Q: A tryptophan on one helix of the target, an HTH hxlR-type domain-containing protein, meets the binder through both nonpolar packing and a hydrogen bond. These are the chains.

Target: MAALDLFGRRWNLRIIWELQHGPVGFRALQQRCDNMSSSVLRQRLTELLDAHLVDQQPDTTYGLTELGHDACLALRPLARWSGRWAGVMAEDGEA

Starting minibinder, 77 residues: ESFPKRMARSLRAASRRELAKAKASGKAPKWYIRLLERIISILDKVLSKPDGDLSASEREGFQKVVNFFPNLAEIEN

Predicted starting complex, target first:
């Protein structure tokens, strides 16, 4: 129920994907996410922390929880299809 | 058929396919199954009604679905 609301917001999925290979600091994560504003990134991280998909480490970096890793794994096939679908729909919409 | 209806039909087909795979595996998280069922329910309503007959709540639900899939596509590119 909350998943559609959470993942329908820009950046939440991107942040999760950028964290899947290990913890990342705030500024490095910001840079990986196309230099989004600090206020937006802070808001998104708060949402992901509240959803228990992200934790903040003692060294202040952000990493995925076990649930966050599970989310990446579960969503991967649909993400792959979505990339192909988006390409098809872009051609259809522009023609 | 309108562009939103063609989009809804393709999204529903993909969601139904992934839901079937998730249920068959027996290992999919419950939140993922509920997500797919929610998406399918929203798209069923969109596809069952003439263009323009959707309530405000139904339009909001559809908007969430049409945001979700491009967000997924973005991380694969």

Which tryptophan is it, and how are mutants compared?

A: It is the target's W85. The complex structures and the effects on binding are all computed, not measured. Each mutant is built on and compared with the template, the best design so far.

Q: The binder's F68, in helix 3, rests against the target's L4, F7, L13 and L78. How would F68L change the interaction?

A: It is predicted to weaken it greatly, so F68 stays. Leucine touches the target's L4, F7 and G8 but misses L13 and L78, probably because it cannot fill the ring's space. The binder also loses the R6 salt bridge to target D92 and the N71 hydrogen bonds to the backbone of target F7 and R9.

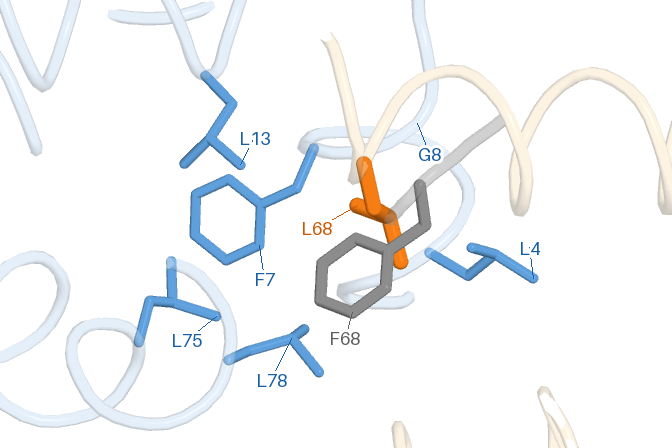
F68L, with the old side chain gray, the new one orange, and target L4, F7, G8, L13, L75 and L78 blue. These views use one predicted model apiece and draw its polar contacts as dashes; the description keeps to bonds found in a majority of the models.

Q: P4, in binder helix 1, makes no lasting contact with the target. Would P4M raise or lower binding?

A: Neither, by the prediction, and the template is kept. Methionine finds no partner either, which may be why. Binder I75 loses contact with target A79 at no apparent cost.

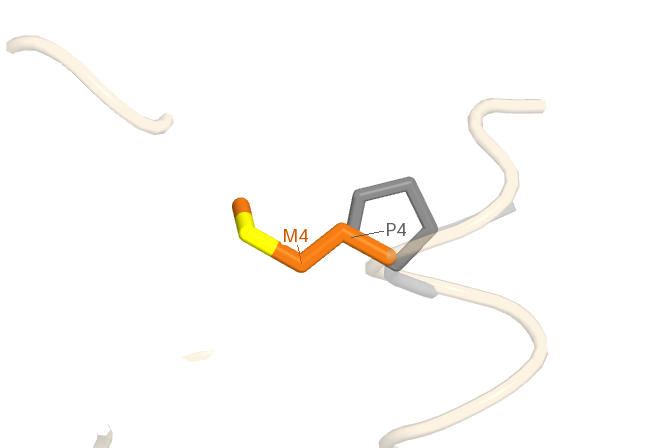
P4M, with no target residue near enough to draw.

Q: I39, in binder helix 2, only grazes the target's L4. What is the impact of I39R?

A: Strongly negative in the prediction, so I39 stays. The mutant cannot be placed reliably on the target. Perhaps isoleucine supports the binder's own nonpolar packing, which a long, charged side chain would disturb.

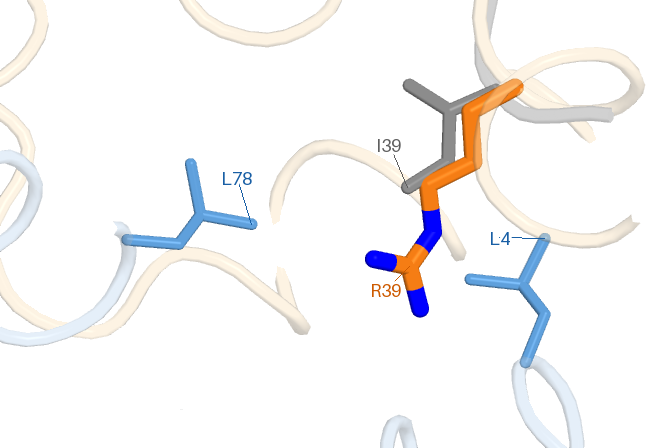
I39R laid onto the template's pose, with target L4 and L78.

Q: Y32, also in binder helix 2, lies against the target's A74 and L75. Does Y32R outperform the template?

A: No, it is predicted to bind far worse and is dropped. Its placement is too uncertain to assign contacts. That nonpolar patch plausibly suits an aromatic ring much better than a charge, which is costly to remove from water.

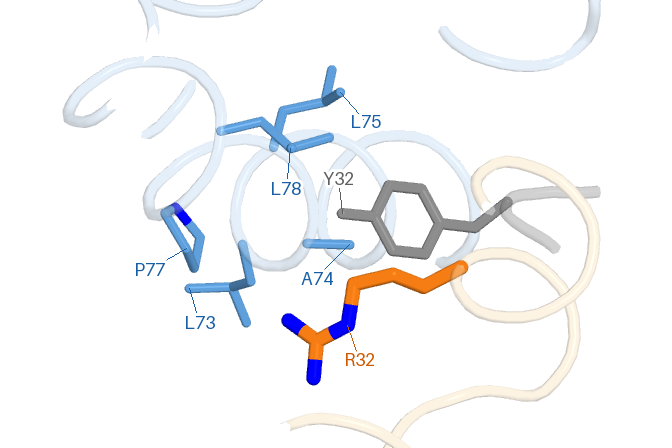
Y32R, with target L73, A74, L75, P77 and L78.

Q: E76, in binder helix 3, contacts the target's A79 and R80. Is E76Q an improvement or a regression?

A: Neither; predicted binding is on par, and the template stands. Glutamine keeps the same contacts, suggesting that the negative charge contributes little here. Binder E74 also comes near the like-charged target D34.

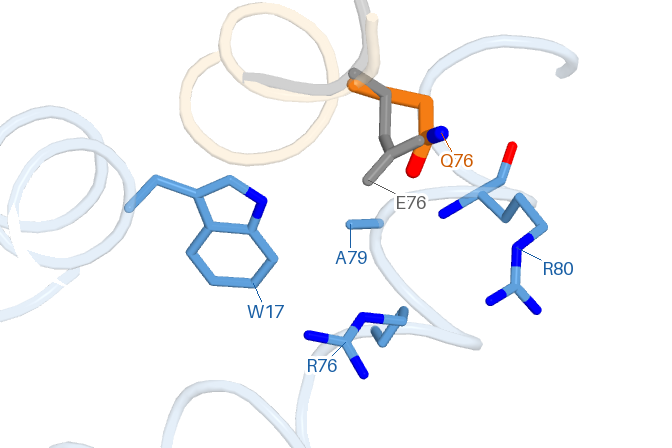
E76Q, with target W17, R76, A79 and R80.

Q: E60, in binder helix 3, has no consistent partner on the target. How would E60K change the interaction?

A: It likely wouldn't, by the prediction, so E60 remains. Lysine also stays clear of the target, which may explain why charge reversal is tolerated. Binder L72 gains contact with target L75, while binder R6 loses its salt bridge to target D92.

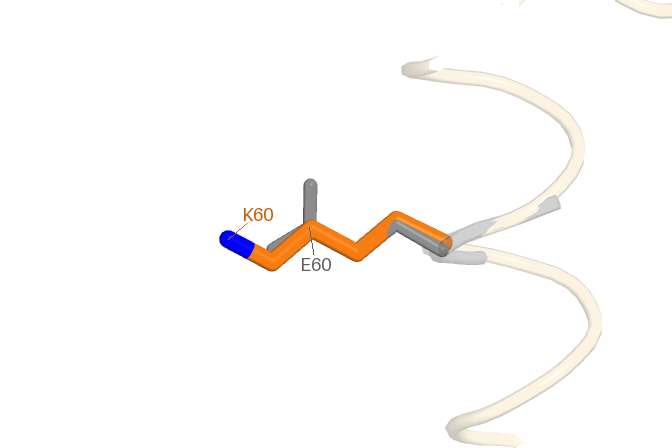
E60K, with no target residue close enough to show.

Q: I75, in binder helix 3, nestles among the target's L13, R14, W17 and A79. Would I75V raise or lower binding?

A: It is expected to lower it sharply, so I75 stays. No dependable arrangement of the complex emerges. Valine is branched and nonpolar too, just one carbon smaller, so this spot seems to demand reach as well as hydrophobicity.

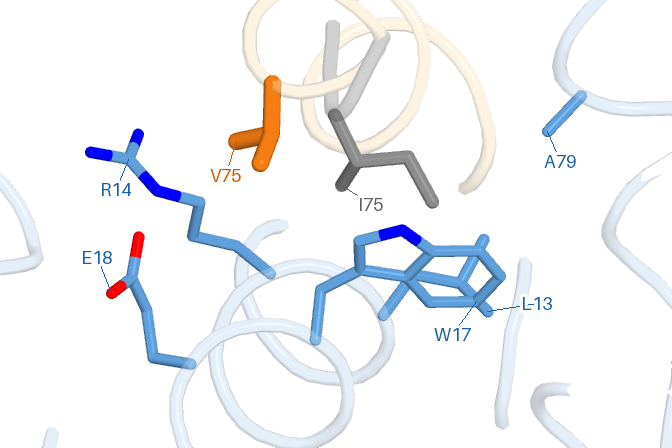
I75V laid onto the template's pose, with target L13, R14, W17, E18 and A79.

Q: P29, in the loop before binder helix 2, touches the target's A74. How would you describe the impact of P29I?

A: Negative in the prediction, and proline is kept. Isoleucine contacts the target's D70 instead, an acidic residue and a poor match for a hydrocarbon side chain. Proline's restricted backbone may also help shape the loop.

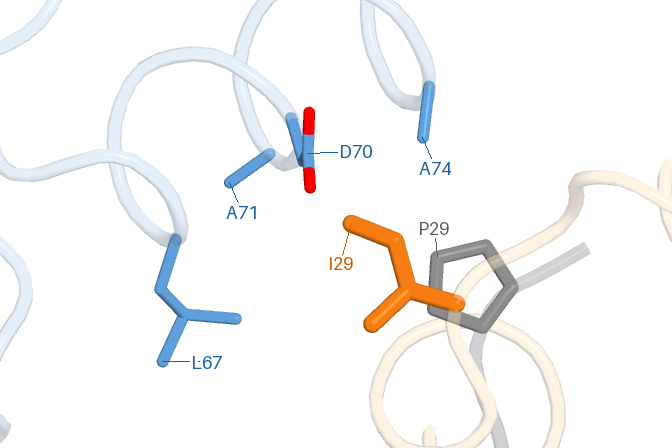
P29I, with target L67, D70, A71 and A74.

Q: Back at binder E76, which lies against the target's A79 and R80, does E76S outperform the template?

A: Yes, it is predicted to bind better and becomes the template. Serine only brushes the target's A79, R80 and G83, while binder L72 gains contact with target L75. Since glutamine removes the charge without benefit, smaller size is the likelier cause, perhaps letting helix 3 settle more comfortably.

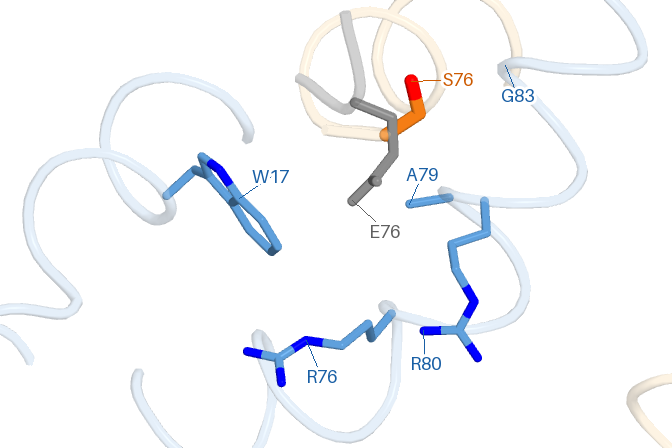
E76S, with target W17, R76, A79, R80 and G83.

Q: A14, in binder helix 1, sits against the target's W81. Is A14G an improvement or a regression?

A: A predicted improvement, carried forward with E76S. Glycine hardly reaches W81, but new contacts appear between binder F3 and target G93, binder M7 and target M89, and binder L36 and target L78. Glycine usually destabilizes a helix, yet removing a methyl beside the bulky tryptophan may let the surrounding surfaces close up.

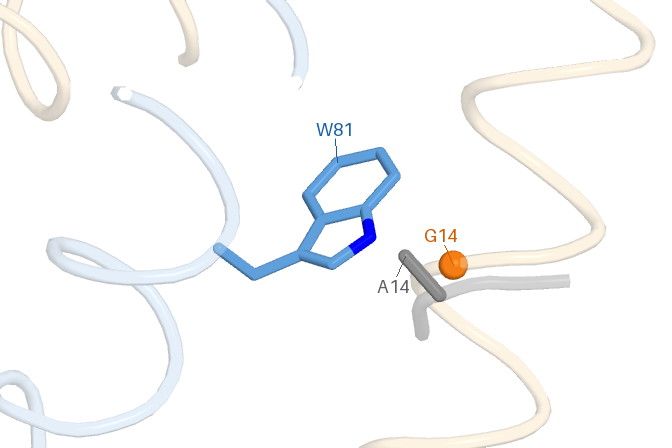
A14G, with target W81.

Q: P70, in binder helix 3, leans on the target's W85. How would P70R change the interaction?

A: It is expected to strengthen it, so the mutation joins the template. Arginine only skims W85. Binder S76 now packs against target A79, and binder L72 loses a contact with target S82. These shifts don't clearly explain the gain; relieving the helix of a proline is one possibility.

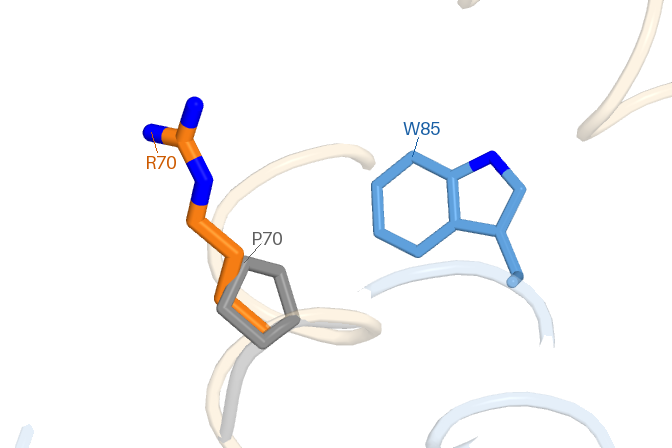
P70R, with target W85.

Q: R17, in binder helix 1, makes glancing contact with the target's W81. Would R17I raise or lower binding?

A: Neither; modelled binding is about the same, and R17 stays. Isoleucine makes no sustained contact, so its nonpolar surface apparently goes unused.

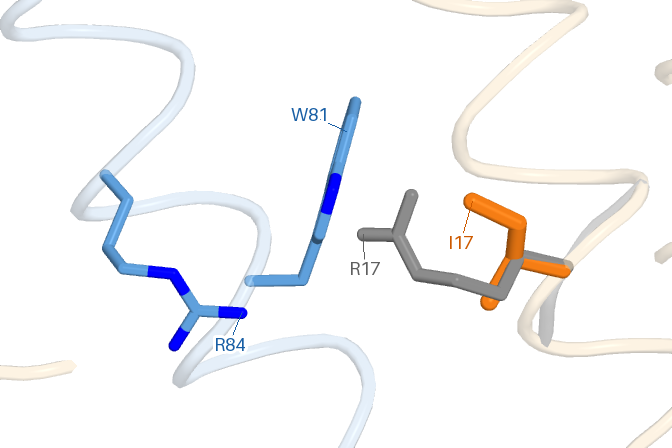
R17I, with target W81 and R84.

Q: And what is the impact of R17E, reversing that binder residue's charge at the edge of target W81?

A: Negligible in the prediction, so the template is unchanged. Glutamate doesn't engage the target either. With positive, nonpolar and negative side chains performing alike, this position seems peripheral.

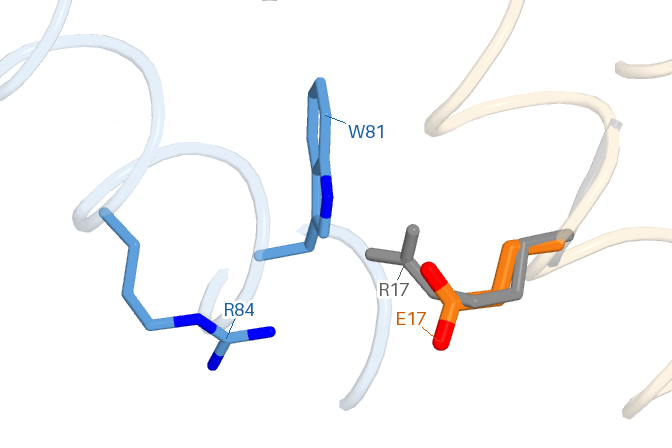
R17E, with target W81 and R84.

Q: F69, in binder helix 3, contacts the target's L78, W81 and W85 in this template. Does F69Y outperform it?

A: No, predicted performance is on par, and F69 remains. Tyrosine keeps those contacts, and binder I39 now rests against target L4. The ring appears to do the same job with or without a hydroxyl.

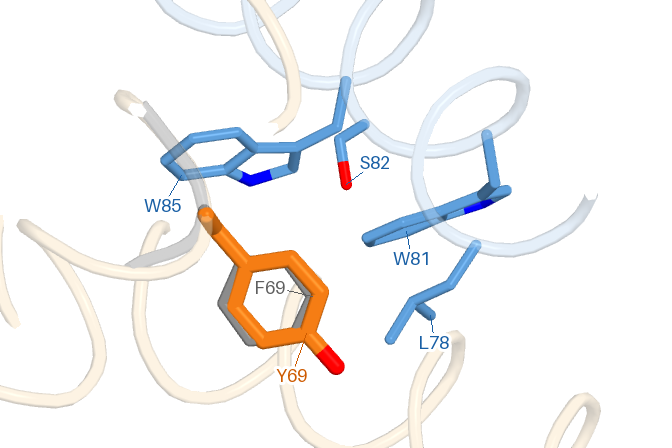
F69Y, with target L78, W81, S82 and W85.

Q: Is F69R, replacing that same binder ring against the target's L78, W81 and W85, an improvement or a regression?

A: A large predicted regression, and it is not kept. The new residue still touches W85 and gains a backbone hydrogen bond to target S82, but loses L78 and W81. Binder Y32 also gains a hydrogen bond to the backbone of target A74. These polar gains seemingly cannot replace the packing that either aromatic ring supplies.

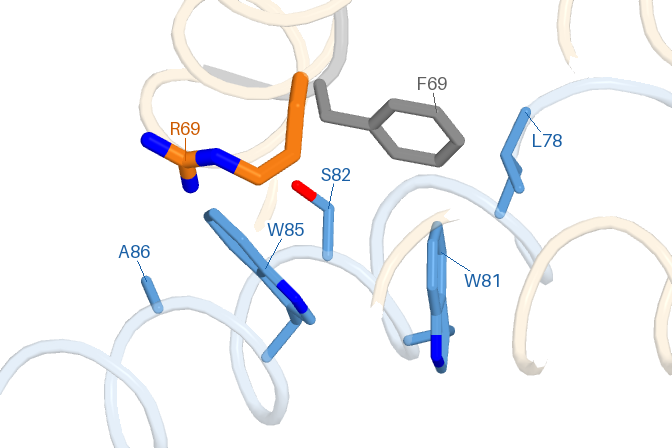
F69R, with target L78, W81, S82, W85 and A86.

Q: N71, in binder helix 3, hydrogen-bonds to the backbone of the target's F7, G8 and R9. How would N71L change the interaction?

A: It is predicted to make little difference, so N71 stays. Leucine gives up those bonds and lies against G8, while binder N67 gains a hydrogen bond to the G8 backbone. That may compensate, and hydrogen bonds often bring little net gain because they replace bonds to water.

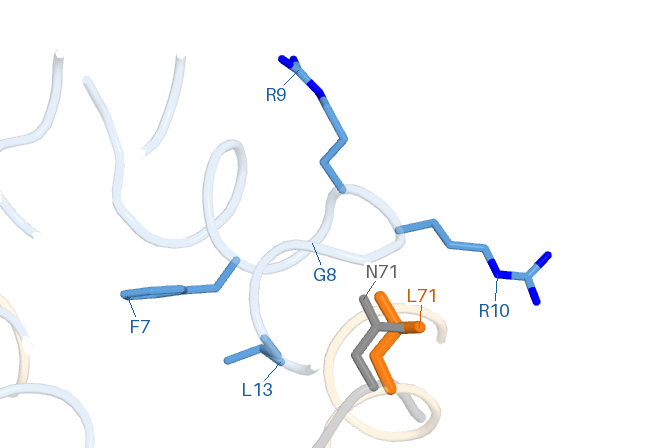
N71L, with target F7, G8, R9, R10 and L13.

Q: L72, in binder helix 3, fits against the target's L13, L78 and A79. Would L72Q raise or lower binding?

A: It is expected to lower it greatly, so L72 stays. Glutamine keeps L13 and A79 but loses L78. Binder F68 also loses target L13, although binder K64 gains packing against target D5. A polar amide probably fits this oily patch poorly and unsettles the neighbouring ring.

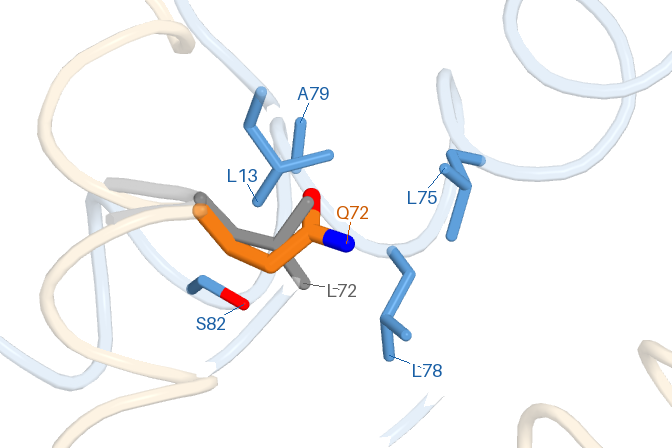
L72Q, with target L13, L75, L78, A79 and S82.

Q: Which design is best overall?

A: The E76S/A14G/P70R mutant. It is predicted to bind far better than the starting design, and its interface is modelled with confidence.

Its sequence: ESFPKRMARSLRAGSRRELAKAKASGKAPKWYIRLLERIISILDKVLSKPDGDLSASEREGFQKVVNFFRNLAEISN

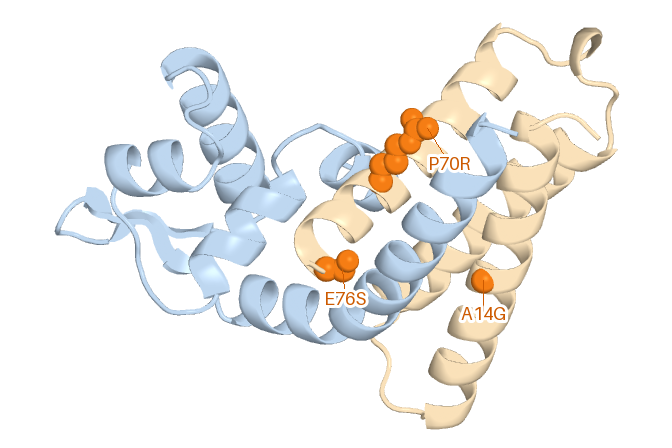
The whole final complex, with the target pale blue, the binder pale orange and the side chains changed by E76S/A14G/P70R as orange spheres.

Q: What does this target want from a binder?

A: The predictions favor a closely fitted nonpolar face centred on binder helix 3. That means phenylalanine at 68 spanning target L4, F7, L13, L75 and L78; phenylalanine or tyrosine at 69 against target L78, W81 and W85; leucine at 72 against target L13, L78 and A79; and isoleucine at 75 against target L13, R14 and W17. They also favor keeping binder P29 and Y32 beside target A74, and binder I39 despite its light contact.

Around that core, they favor small residues at binder positions 14 and 76, and arginine over proline at 70, apparently for the overall fit more than for direct contact. Binder positions 4, 17, 60 and 71 tolerate the mutations tried. What they disfavor in the binder is shrinking F68 or I75, making L72 polar, replacing P29 with isoleucine, or putting arginine at 32, 39 or 69.